Designing an antibody Fv against an ArsR-family regulator

The target is an ArsR-family transcriptional regulator from Bacilli.

Target sequence: MTLEQKNDLQRVKIFNALADEKRINIIRILSQQENCPRCTDIGRSLGISKSNGSYHLKILSDAQLVTIKREGVTKYVSLNTEMFKQYLPGFLATL

Starting design, numbered sequentially along each chain: VH: EVQLVESGGGLVQPGGSLRLSCAASGFNLKKYSMNWVRQAPGKGLEWVGEIRKEAKDYTTHYAESVKGRFTISRDDSKNSLYLQMNSLKTEDTAVYYCARMARLVLSSKGNHDATSPWGQGTTVTVSS VL: DIVMTQTPLSLSVTPGQPASISCKSSQSLQLIPGITSLNWVLQKPGQSPQRLIYEASNRTSGVPDRFSGSGSGTDFTLKISRVEAEDVGVYYCMQNKRLPTFGQGTKLEIK

Folding the sequences together gives this model.
């Protein structure tokens, strides 16, 4: 598989992950957030269930747009800004 | 301890220029959008402008009253924020604050609220 | 620009009594569903401003629970359930949904 073919597979994952209003709002929240929030904080702020929040966060994580880190029983979310710089330069600035 | 310290204020004639500095400590400036806010004597707070964080490509925005005359910049390697003020007018006379004004804070019990630190301010007087 | 209008502009309160400050915005401050970009800022005499309330109703760490914020859309209220001497200063509402703008401020004094 060529580098360009690998990049296109990653681009498809990224576009699929961003083709949802709730997932766009998760990225907007994280891009404006100055600390790494809990996964539950994101779900609560968007008014969605814990399971629905986990579903959306998993899709974003699978596309490498976010990183979920467990500390004890708590999960924290951070934005993978390098993926946006590499594949979607300028996108975070529009949010 | 998170701190912001402004400097560079002083007396300047109308039409003159002045450069303010803001030294940040206790946090990595690179990860935060930063703001300048001013307060004219006996008046309320007025937002001057922002410079966004690295993840937002360091884009800047300004209040209409200063657009074209003021320029915000940052040097993340020195953990410092700057305000270049040109073509100064008497109505620019104010105390100038640098501030970390979080646009969005997600908090819950057991998570820390993002602090919203303001500096002590530096005084700019524009007078003939 | 979003215009922020505070009432009253001055308030004199007997210690231990409640106080209430109103803030109206010229546009909805809903940033995204579930998030309202309304802040309350206090400037005590001789001090720099400090944020008391963010997202309309959340207290900043260290802010006593006698302070509460409420409201949605364009109408917001800051309440102090029992005013203390340390509460004197000027209270501003501020929006940061778009380019930030402040209300005129409400000066709180003890009578």

All structures and outcomes described here are computed predictions, not laboratory measurements.

1. What does VH R100G do, removing a CDR-H3 arginine that makes no lasting contact with the target? Result: Predicted affinity is essentially unchanged, and the starting sequence remains the working design. Glycine finds no steady partner either, so this side chain seems to contribute little to the interface.

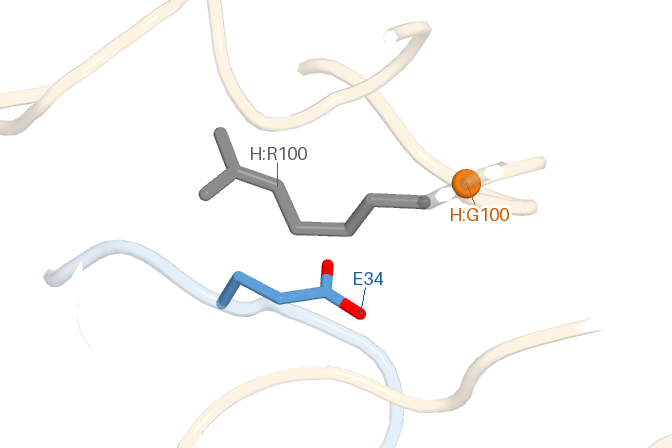
VH R100G near target Glu34, with the old side chain in gray, the new one in orange and target residues in blue. Throughout, dashed lines are the polar contacts of just the one model drawn; only those that persist from model to model count as bonds in the text.

2. VH Glu54, in CDR-H2, forms a salt bridge with target Lys85. What happens when E54D shortens it? Result: The variant comes out level in the prediction, and Glu54 stays. Aspartate makes the same bridge, suggesting that either acid has enough reach.

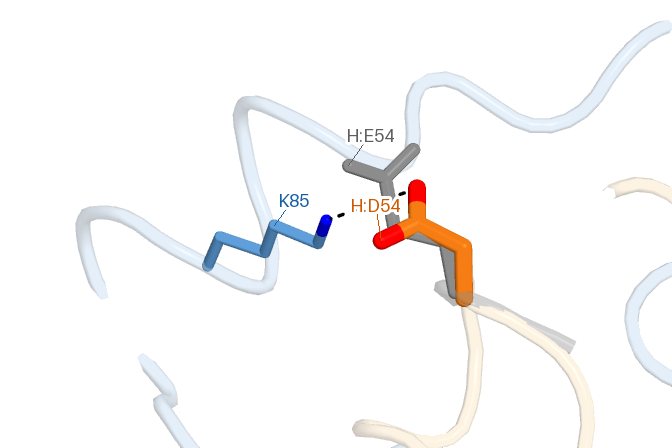
VH E54D beside target Lys85.

3. VH Leu106, in CDR-H3, lies against target Ile29, Gln33 and Pro37, and its backbone hydrogen-bonds to Gln33. How does the polar change L106Q fare? Result: Predicted binding holds steady, and the change is not adopted. Glutamine gives up those contacts and only grazes target Asp41. The contacts do not explain why this costs so little.

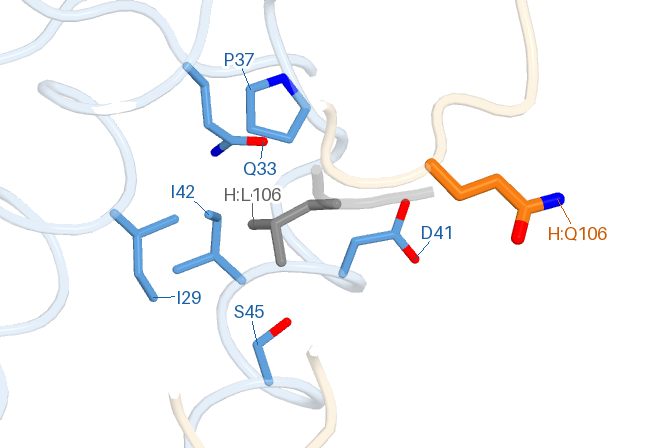
VH L106Q among target Ile29, Gln33, Pro37 and Asp41.

4. VH Ala55, in CDR-H2, just reaches target Thr81 and Leu92. What follows when A55L enlarges it? Result: The change is predicted to stabilize the complex greatly, and it enters the working design. Leucine settles against target Ser31, Thr81 and Leu92, probably burying surface that a methyl group leaves uncovered. Elsewhere, VH Leu104 gains contact with target Arg28, while VH Leu106 loses its backbone hydrogen bond.

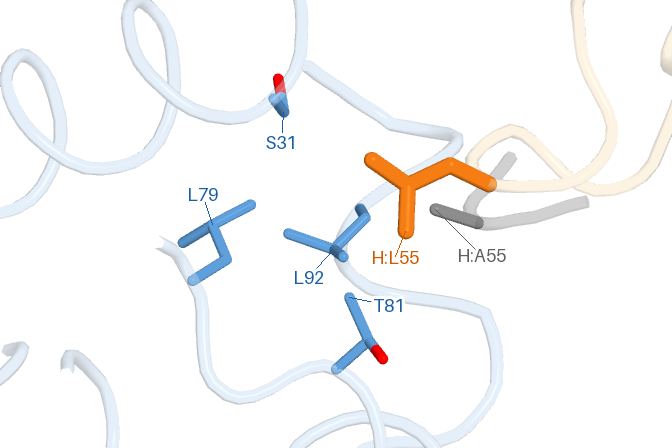
VH A55L with target Ser31, Leu79, Thr81 and Leu92.

5. VL Ile32, in CDR-L1, rests on Asn25, Arg28 and Ile29 of a target helix. What is the effect of I32Q? Result: The modelled interface neither improves nor deteriorates, so isoleucine stays. Of the three partners, glutamine keeps only Ile29. Other contacts are also lost, but gains may compensate: VH Lys53 and Leu106 form hydrogen bonds with target Gln33, and VL Pro33 meets target Leu46.

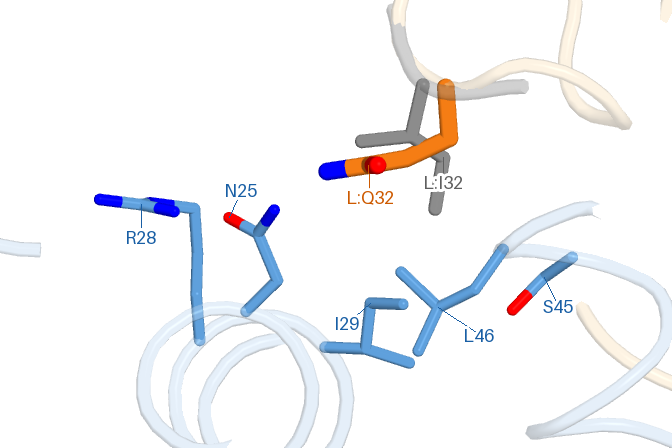
VL I32Q near target Asn25, Arg28 and Ile29, with the old binder superimposed on the new pose.

6. VH Lys56, in CDR-H2, lies along target Ser31, Leu92 and Ala93, hydrogen-bonding to Ser31 and to the backbone of Leu92 and Leu95. What does K56I do? Result: Predicted affinity decreases sharply, and lysine is retained. Isoleucine touches only target Ala93, while VH Arg52 loses its hydrogen bonds to the target backbone and VH Asp57 loses contact with Ala93. The branched, nonpolar side chain cannot replace lysine's bonds and appears to unsettle its neighbours too.

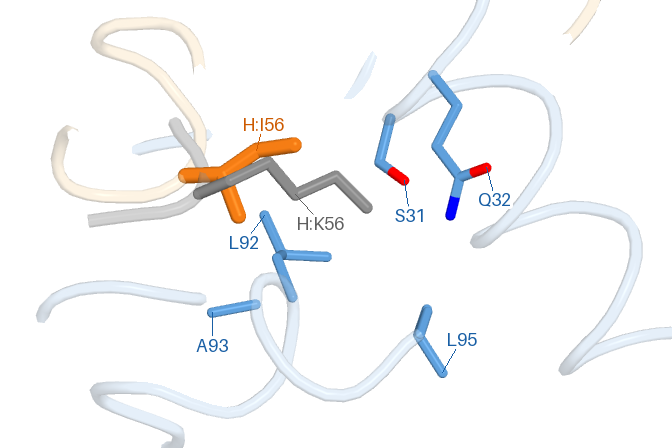
VH K56I with target Ser31, Leu92, Ala93 and Leu95.

7. Next along the loop, VH Asp57 sits against target Ala93. How does D57H compare? Result: It comes out far behind in the prediction and is dropped. Histidine keeps Ala93 and adds target Gly90, while VH Leu104 parts from target Arg28. These contacts hardly explain so large a setback; aspartate's charge or small size may support the loop.

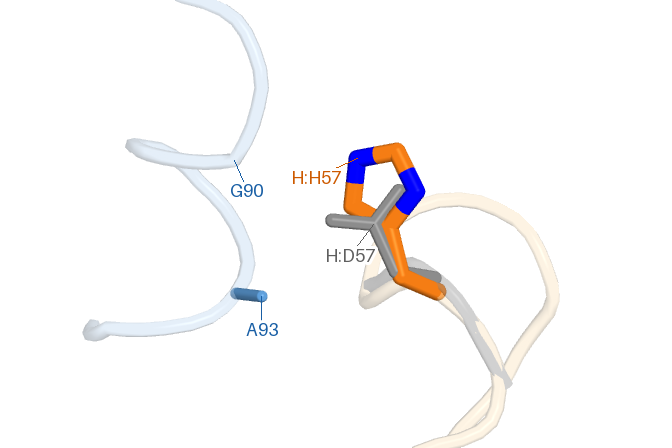
VH D57H beside target Gly90 and Ala93.

8. VH Arg52, also in CDR-H2, hydrogen-bonds to the backbone of Ala93 and Leu95 at the target's C-terminus. What comes of R52I? Result: The change is predicted to destabilize the complex severely, so arginine stays. The variant cannot be placed reliably on the target, leaving its contacts unknown. Arginine's hydrogen bonds, which an isoleucine side chain cannot make, probably anchor the loop.

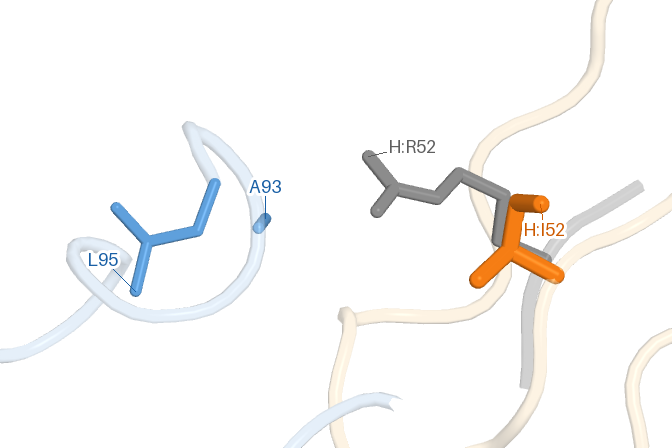
VH R52I with target Ala93 and Leu95.

9. VL Gly34, in CDR-L1, only brushes target Ser45. What happens when G34L gives it a side chain? Result: The modelled interface improves, and the change joins VH A55L in the working design. Leucine contacts target Ser45 and Gly47, and its backbone hydrogen-bonds to that of Ser45. VL Ile32 and Ile35 also gain contact with Ser45, and VL Pro33 with target Leu46, although VH Leu104 loses target Arg28. The whole loop seems to sit more snugly on the end of this target helix.

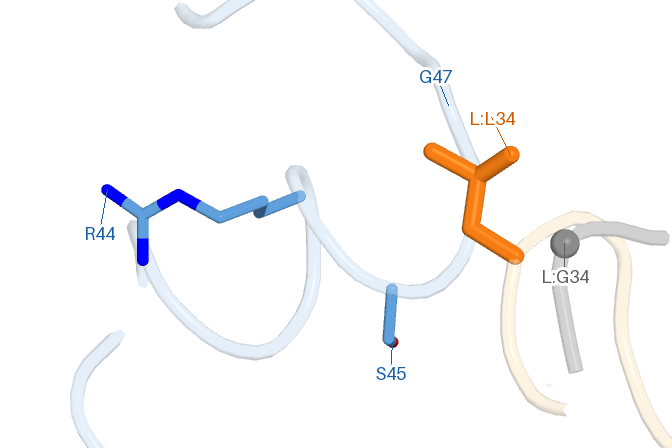
VL G34L near target Arg44, Ser45 and Gly47.

10. VH Leu104, in CDR-H3, leans on target Ile29. What does trimming it by one carbon, L104V, do? Result: This is predicted to diminish binding, and leucine is kept. Valine holds no consistent contact, probably being too short to reach the hydrophobic Ile29, and VL Ile32 loses target Leu46. VH Lys109 gains a salt bridge with target Glu71 and contact with target Tyr76, apparently not enough to compensate.

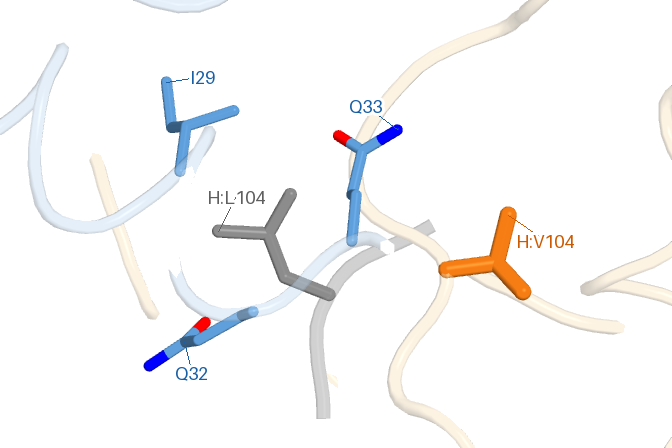
VH L104V with target Ile29, Gln32 and Gln33.

11. VH Asp113, in CDR-H3, has no regular partner on the target. What if D113A removes its charge? Result: Predicted affinity stays about the same, and the working design is unaltered. Alanine makes only glancing contact with target Glu34, which gains a hydrogen bond from VH Tyr32. The charge appears dispensable.

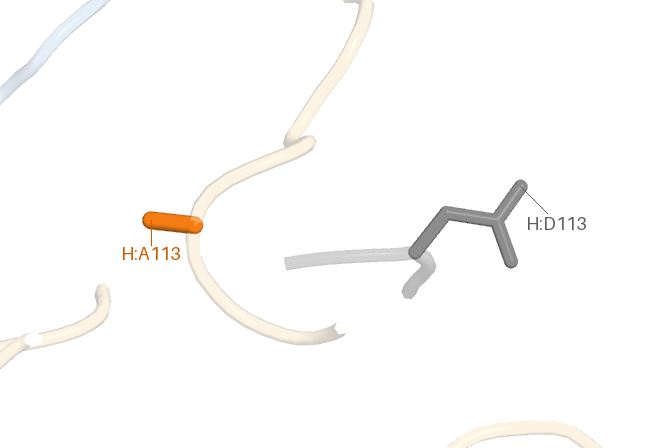
VH D113A, with the old binder superimposed on the new pose and no target residue near enough to draw.

12. VH Tyr32, in CDR-H1, rests against target Glu34. How does Y32F, which deletes its hydroxyl, fare? Result: The prediction is effectively a tie, and tyrosine remains. Phenylalanine makes the same contact, so the ring is likely sufficient.

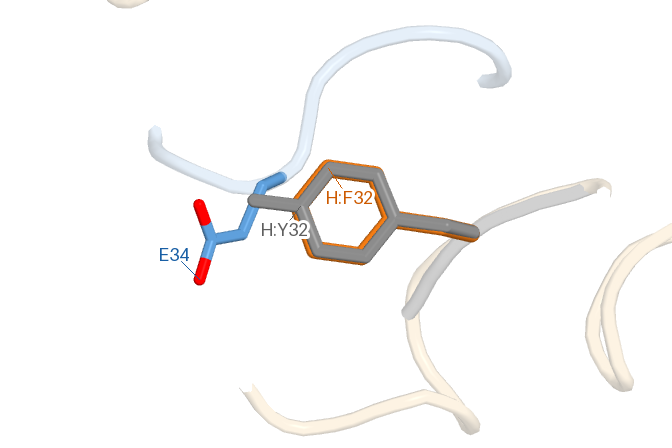
VH Y32F beside target Glu34.

13. VH Ser107, in CDR-H3, skims target Asp41. What follows when S107P constrains the backbone? Result: This step leaves predicted binding much as it was and is not carried forward. Proline sits more closely against Asp41, and VH Ser108 meets target Asn35. VH Leu106 trades packing against target Gln33 for a backbone hydrogen bond to it, and reaches target Ile42. The loop seems to rearrange its contacts without net benefit.

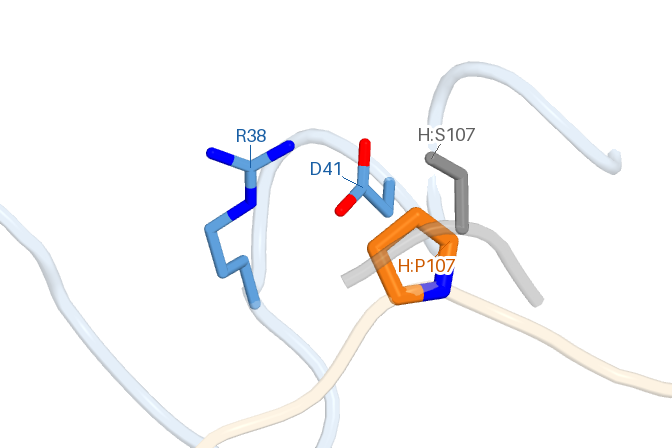
VH S107P with target Arg38 and Asp41.

14. VH Lys56 still contacts target Ser31, Leu92 and Ala93, with hydrogen bonds to Ser31 and the C-terminal backbone. What does the unbranched replacement K56M do? Result: The modelled interface deteriorates, and lysine stays. Methionine lies against the same three residues but makes none of the hydrogen bonds. Together with the larger loss for isoleucine in step 6, this suggests that both lysine's long chain and its charged tip contribute.

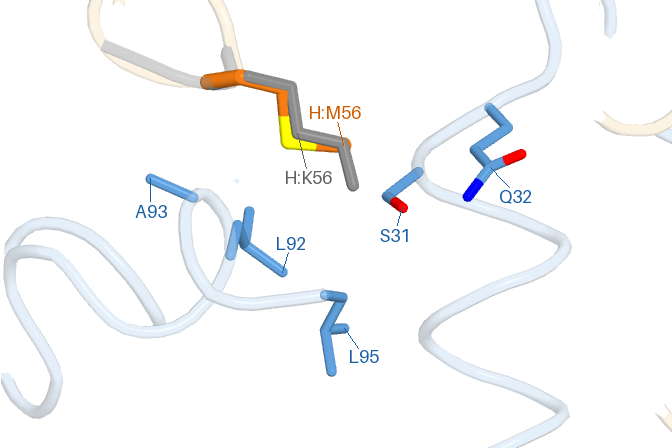
VH K56M with target Ser31, Leu92, Ala93 and Leu95.

15. VL Ile32 now spans target Asn25, Ile29, Ser45 and Leu46. What is the effect of I32N? Result: Predicted affinity decreases, so the change is set aside. Asparagine merely grazes Ser45. VL Leu34 loses its backbone hydrogen bond, and VH Lys31 and Leu104 lose target Glu34 and Ile29, respectively. New contacts form from VH Val105 to target Ile29 and Gln32, and from VL Leu34 to target Arg44. Since glutamine is tolerated in step 5, polarity alone is an unlikely cause: asparagine may lack the reach, or the position may be more demanding once VL Leu34 is present.

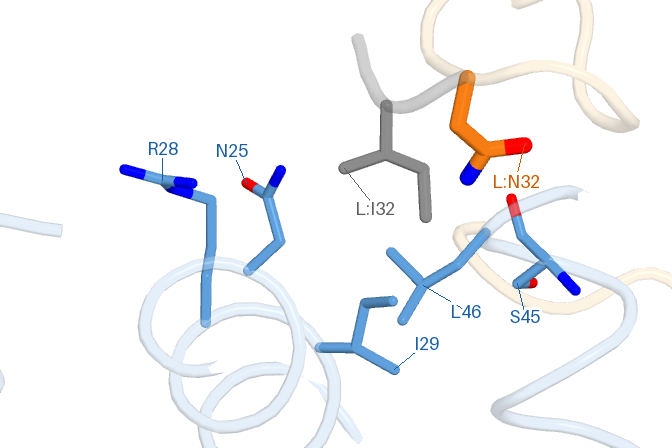
VL I32N among target Asn25, Ile29, Ser45 and Leu46.

The best design overall carries VH A55L/VL G34L. It comes out far ahead of the start in the prediction, with a confidently modelled interface.

Final design: VH: EVQLVESGGGLVQPGGSLRLSCAASGFNLKKYSMNWVRQAPGKGLEWVGEIRKELKDYTTHYAESVKGRFTISRDDSKNSLYLQMNSLKTEDTAVYYCARMARLVLSSKGNHDATSPWGQGTTVTVSS VL: DIVMTQTPLSLSVTPGQPASISCKSSQSLQLIPLITSLNWVLQKPGQSPQRLIYEASNRTSGVPDRFSGSGSGTDFTLKISRVEAEDVGVYYCMQNKRLPTFGQGTKLEIK

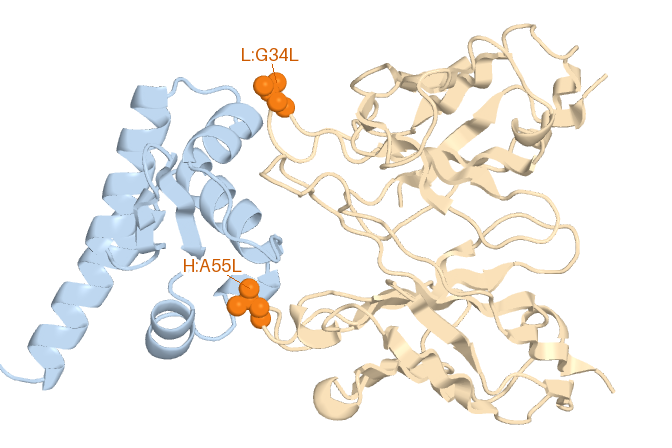
The final complex, with the target in pale blue, the binder in pale orange and the side chains changed by VH A55L/VL G34L as orange spheres.

Against this target, the predictions favor a CDR-H2 that grips the C-terminal backbone through long, positively charged hydrogen-bond donors, VH Arg52 and Lys56, with aspartate preferred to histidine at VH 57. They also favor hydrophobic side chains large enough to reach the surface: VH Leu55 against target Ser31, Thr81 and Leu92, VH Leu104 and VL Ile32 against target Ile29, and VL Leu34 against target Ser45 and Gly47. Both predicted gains come from placing leucine where a tiny residue scarcely meets the target. The changes tried at VH 32, 54, 100, 106, 107 and 113 make little difference. To preserve predicted affinity, avoid nonpolar replacements at VH 52 and 56, a shorter side chain at VH 104, and asparagine at VL 32.